User: What chemical problem does a binder face on this Nocardia protein, which contains a resolvase/invertase-type recombinase catalytic domain?

Target: MTRPYMAPRPLGSSLPKAVGYLRLELSGSAWEREELALLELAGQHRYDLVKTLRIGPQVWEPVSRLLIVVRRMGAEAVVTPTLDHVGAPEEVQRVCHLIVGSPGLILPRLNSFGGGR

Starting minibinder, 68 residues: DEYTKEEILDDAKDDMNPNPAFYKEGQAIYKKYKKLGKTEAVKKKFRREMYKAIKKYLPEKYKKKLAQ

Backbone model:
Amino acid sequence: MTRPYMAPRPLGSSLPKAVGYLRLELSGSAWEREELALLELAGQHRYDLVKTLRIGPQVWEPVSRLLIVVRRMGAEAVVTPTLDHVGAPEEVQRVCHLIVGSPGLILPRLNSFGGGR
Amino acid sequence: DEYTKEEILDDAKDDMNPNPAFYKEGQAIYKKYKKLGKTEAVKKKFRREMYKAIKKYLPEKYKKKLAQ
Repeated sequence: MTRPYMAPRPLGSSLPKAVGYLRLELSGSAWEREELALLELAGQHRYDLVKTLRIGPQVWEPVSRLLIVVRRMGAEAVVTPTLDHVGAPEEVQRVCHLIVGSPGLILPRLNSFGGGR
Repeated sequence: DEYTKEEILDDAKDDMNPNPAFYKEGQAIYKKYKKLGKTEAVKKKFRREMYKAIKKYLPEKYKKKLAQ
């Protein structure tokens, strides 16, 4: 499909939003470094990282908390260091994409059936 | 866009989790109640005690939001 020429977009065109997710019990002393790595990871995938949750061990259902924040922020992805932080990735995938730093994975939203990118 | 008081406290907790004093107190509360089971009565008591701990260390910006 041919597009007509358009003037350059203004700087600051919004990227889709992402929420970072860290379990501090897994991150330990590395939590600050991992938070910075999530910012970089989101940028590599062209997401605007609008918030990173730093979940402590005092939460029974940490993914439920994450999904409340994801919905409230209108985020389209979660970024996290490893799958161990999330546990059951399907809970996240029912709502949005899940981007994992190590190993580098993109787990797509479950009800995405391969329509555009 | 308007937060409930519970949402304000939950957001404050997320910001406070790296604080060592709060982290330690929250962990102790969690361990105390986790052993008692996951009944609604136990979860309710846990949330009340956690909200007391959150209010104990609550940053000023969240105090202002709660006062609205």

Advisor: It has to accommodate charge, exposed backbone and greasy side chains close together. The target presents basic R54, R65 and R72, a strand running through L53 and I55, and a loop bearing P57, Q58 and W60. The binder's first helix lies by the strand and arginines, while its second and third meet the loop. All structures and binding outcomes here are computed, not measured.

User: What does F46→Y do in the binder's third helix?

Advisor: Predicted affinity is essentially unchanged. Either ring rests against target W60, and the hydroxyl adds no evident interaction. The starting design remains the parent, the design each variant is built from and compared with.

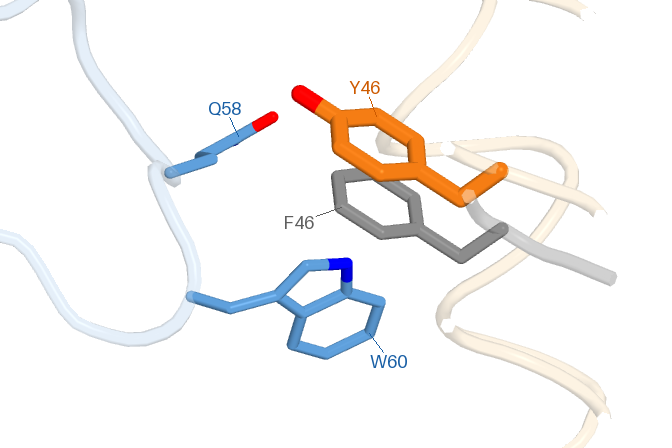
F46→Y beside target Q58 and W60, with the old side chain gray, the new one orange and target residues blue. Only one of the repeated predictions is pictured each time, with dashes for its possible hydrogen bonds; the text counts only contacts that most of the models share.

User: And D14→R/F46→L?

Advisor: This variant underperforms badly in silico, with no reliable bound arrangement. Binder D14 touches target L53 and pairs with R65, so arginine would replace attraction with repulsion. Leucine also removes a ring beside target W60, and the effects cannot be separated.

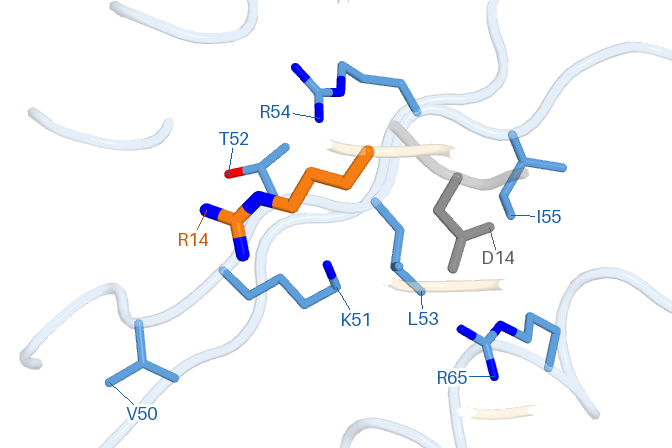
D14→R laid onto the parent's pose, near target L53, R54 and R65.

User: What about F22→L, in the second helix?

Advisor: Predicted affinity is far lower, and the binder's placement becomes uncertain. F22 only grazes target Q58, so its contacts do not explain this. The ring may support the binder's own fold.

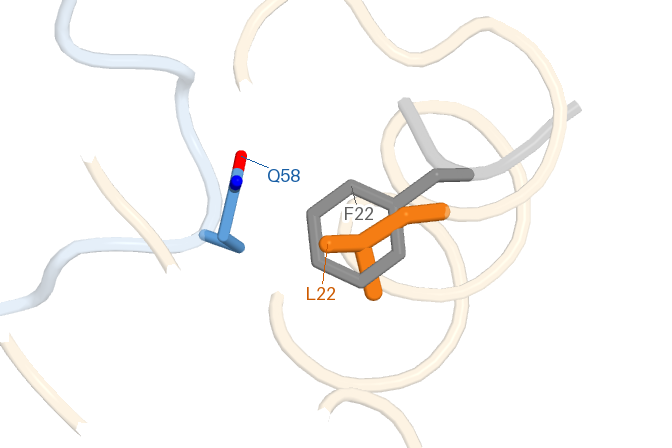
F22→L beside target Q58.

User: How does K43→I fare, in the third helix?

Advisor: It outperforms the parent in silico and replaces it. Both side chains lean on target W60, though branched, nonpolar isoleucine may fit the indole better here. Elsewhere, binder Y30 reaches target V59 and binder K38 gains a salt bridge to target E61, which could also contribute.

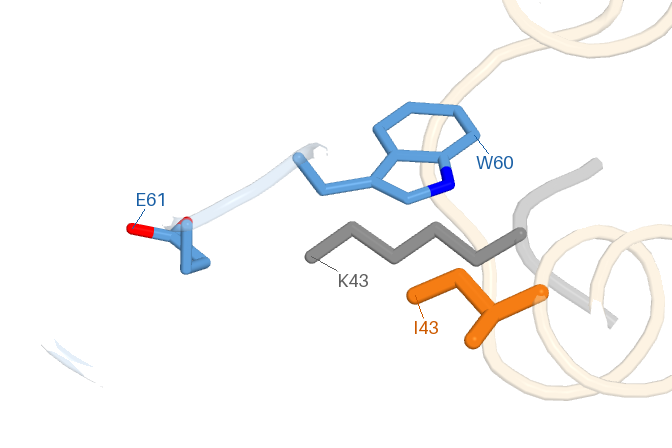
K43→I with target W60 and E61.

User: What happens with E7→F/D14→T, both in the first helix?

Advisor: Predicted affinity drops steeply, and no convincing complex emerges. In the parent, E7 pairs with target R65 and R72, and D14 with R65. Stripping these carboxylates plausibly leaves the arginines poorly compensated, but neither substitution is isolated.

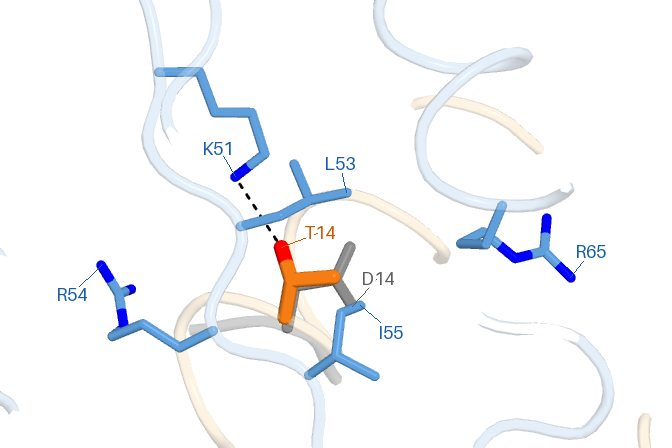
D14→T near target L53, R54 and R65.

User: And N17→D, in the same helix?

Advisor: It underperforms severely in silico and cannot be placed with confidence. N17 hydrogen-bonds to target Q58 and the backbone of R54. Aspartate has nearly the same shape but lacks the amide's hydrogen-bond donor, which may be what this spot needs.

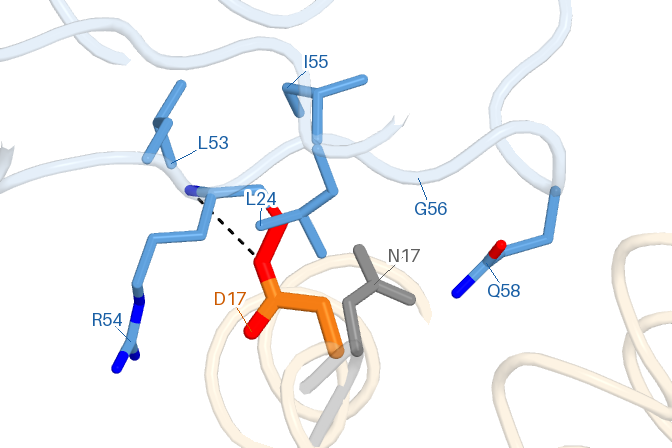
N17→D among target R54, I55, G56 and Q58.

User: How about P18→E, in the following loop?

Advisor: Much lower affinity is predicted, with no dependable binding geometry. Proline nestles against target L24, W31 and R54. Glutamate brings charge to a largely nonpolar patch and probably loosens the loop.

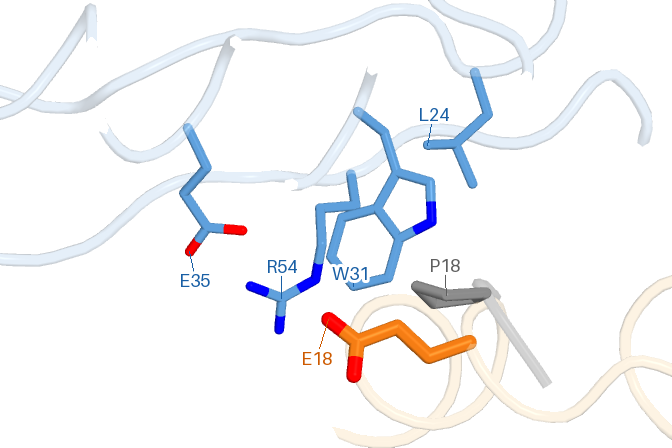
P18→E laid onto the parent's pose, near target L24, W31, E35 and R54.

User: What does Q27→W do in the second helix?

Advisor: The variant underperforms in silico. Glutamine touches target P57, while tryptophan also spreads over L24, E25 and G56. The binder shifts, gaining contacts with target W60 and Q58, but its D11 and D15 lose salt bridges to target R65 and R54. The bulk seems to pull the first helix out of position.

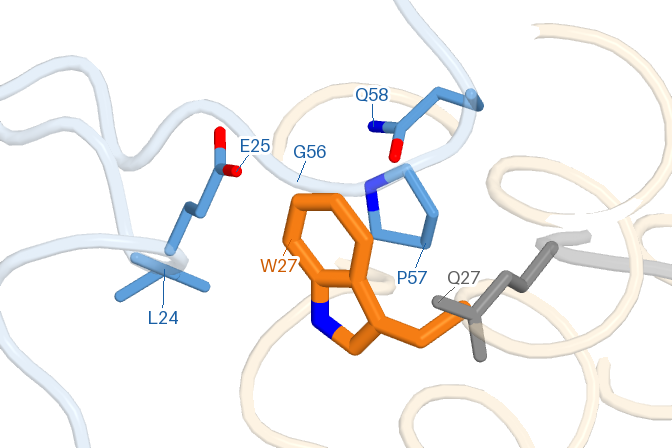
Q27→W against target L24, E25, G56 and P57.

User: And K13→R, in the first helix?

Advisor: Predicted affinity is far higher, making this the new parent. Lysine touches target Q58, and arginine extends to V59 too, despite the like charge of nearby R65. Binder N17 adds a hydrogen bond from its backbone to target R54, and binder F22 settles against Q58, although some contacts go, including binder D15's salt bridge to R54. The broad guanidinium may seat the loop better.

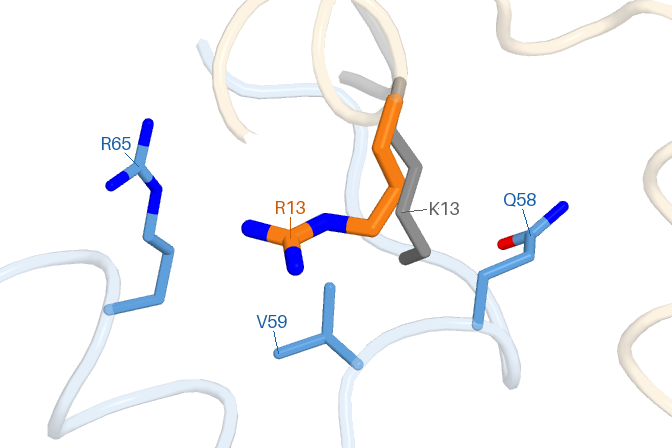
K13→R with target Q58, V59 and R65.

User: What does F46→Y do on this parent?

Advisor: Here it underperforms by a wide margin in silico. F46 now lies against target Q58, V59 and W60. Tyrosine keeps W60 but trades the other packing for a hydrogen bond to the Q58 backbone, and binder D15 loses a salt bridge to target K51. Since this substitution was neutral earlier, the more closely packed ring may now lack room for a hydroxyl.

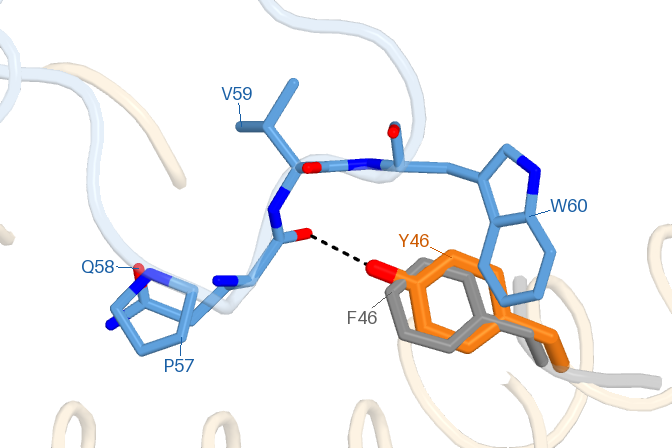
F46→Y beside target P57, Q58, V59 and W60.

User: How does D15→E fare, in the first helix?

Advisor: Predicted affinity falls sharply. The residue's backbone still bonds to target R54, but its salt bridge to K51 disappears, and binder N17 loses hydrogen bonds to target R54 and Q58. With charge unchanged, the extra length is the likely problem.

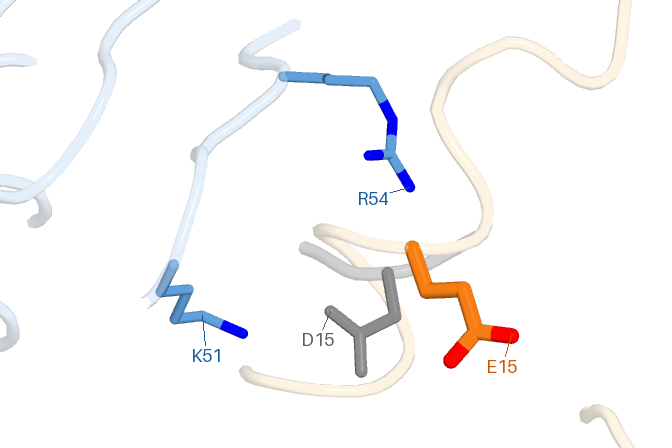
D15→E with target K51 and R54.

User: And P18→Y?

Advisor: In silico, it greatly underperforms the parent. Proline sits against target W31, which tyrosine scarcely reaches, and binder N17 loses its backbone's bond to target R54. Taken with the glutamate result, this suggests that proline's compact, rigid ring matters.

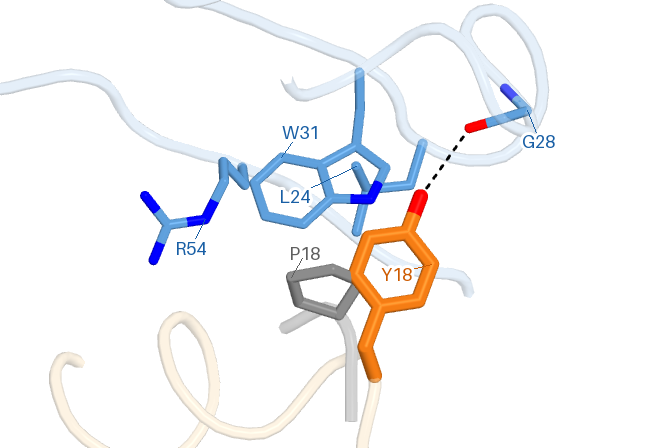
P18→Y near target L24, W31 and R54.

User: What about N17→Y?

Advisor: Predicted affinity is much lower. Tyrosine lies against target L24 and W31 but gives up asparagine's hydrogen bonds to R54 and Q58. Nonpolar contact apparently cannot replace that network.

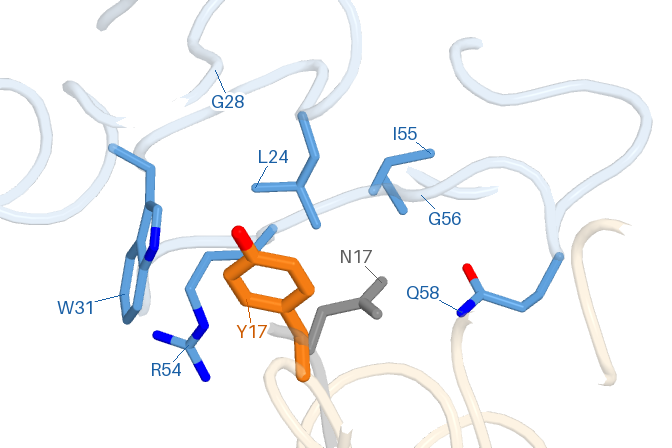
N17→Y among target L24, W31, R54 and Q58.

User: What happens with D14→S?

Advisor: It underperforms heavily in silico, leaving no trustworthy model of the complex. Serine is too short and uncharged to reproduce aspartate's pairing with target R65. This substitution stands alone, so it supports the inference that losing D14 also hurt the earlier paired variants.

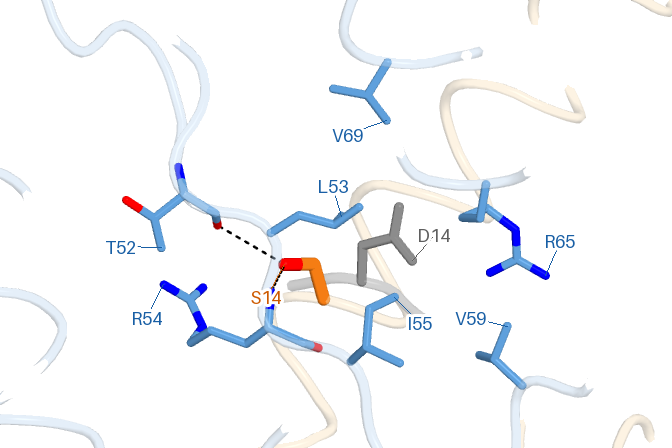
D14→S near target L53, R65 and V69.

User: And G26→A, in the second helix?

Advisor: A large fall in affinity is predicted. Glycine just brushes target P57 and Q58, whereas alanine presses on Q58. That contact does not explain the loss by itself, but even a methyl group may crowd the loop.

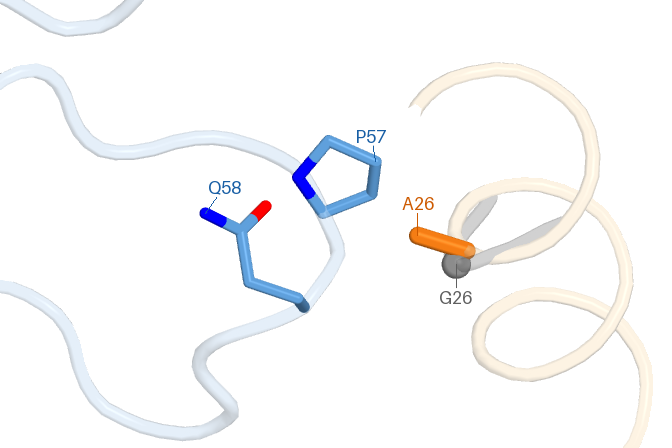
G26→A beside target P57 and Q58.

User: How does N17→Q fare?

Advisor: Predicted affinity is far below the parent's. Glutamine still touches target L24 and R54 and bonds to Q58, but the hydrogen bonds with R54 vanish. Together with aspartate and tyrosine, it suggests a need for an amide of asparagine's exact reach.

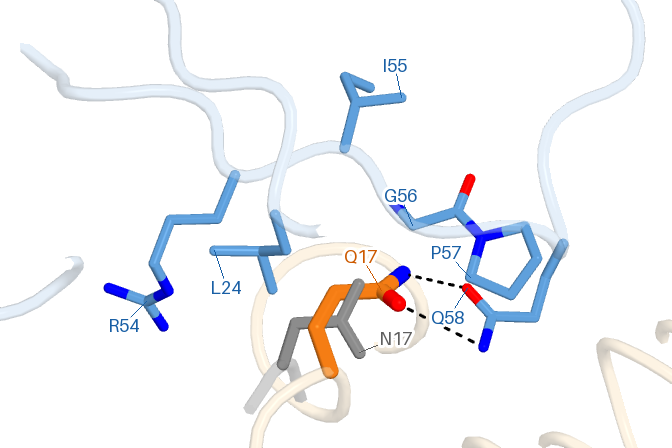
N17→Q near target L24, R54 and Q58.

User: What about Q27→L/I43→K?

Advisor: The pair outperforms the parent in silico and is carried forward. Leucine keeps glutamine's contact with target P57, offering it a more nonpolar surface. The restored lysine touches target W60, as isoleucine does, and adds a salt bridge to E61. Binder K38 and V42 also reach W60. Neither substitution can take sole credit, especially as isoleucine was favored over lysine earlier.

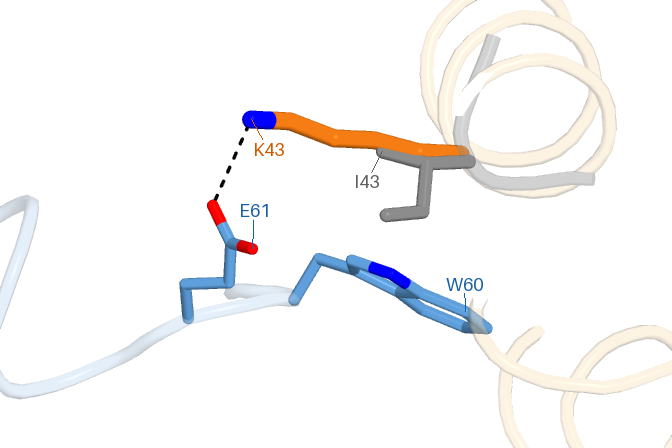
I43→K with target W60 and E61.

User: Which design comes out best overall?

Advisor: That one, which differs from the start by K13→R/Q27→L. Its modelled interface is confident, and its predicted affinity is far higher than the starting design's.

Final sequence: DEYTKEEILDDARDDMNPNPAFYKEGLAIYKKYKKLGKTEAVKKKFRREMYKAIKKYLPEKYKKKLAQ

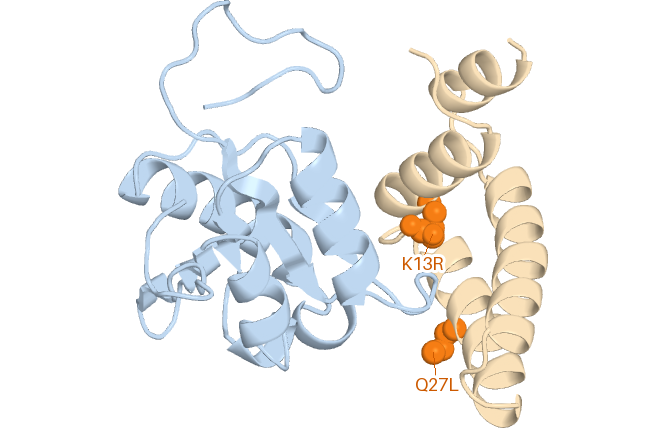
The final complex, with the target pale blue, the binder pale orange and side chains that differ from the start as orange spheres.

User: So what does this target want from a binder?

Advisor: The predictions favor short acids along the first helix: D14 facing target R65, and D15 facing K51 and R54. Binder D11 also pairs with target R65 and R72, though it is never varied. Position 17 suits asparagine, bonding to target R54 and Q58, and position 18 suits proline beside target W31.

Around the target's P57 to W60 loop, they favor arginine at binder position 13, phenylalanine at 22 and 46, and glycine at 26. Binder Y23, Y30 and Y33 supply further aromatic packing. Leucine at 27 with lysine at 43 is favored as a pair, while isoleucine at 43 helps in an earlier setting.

They disfavor removing the acid at 14, lengthening 15 or 17, putting charge at 17 or 18, and adding bulk at 18 or 26 or tryptophan at 27. Even a hydroxyl tolerated at 46 in one design can be costly in another.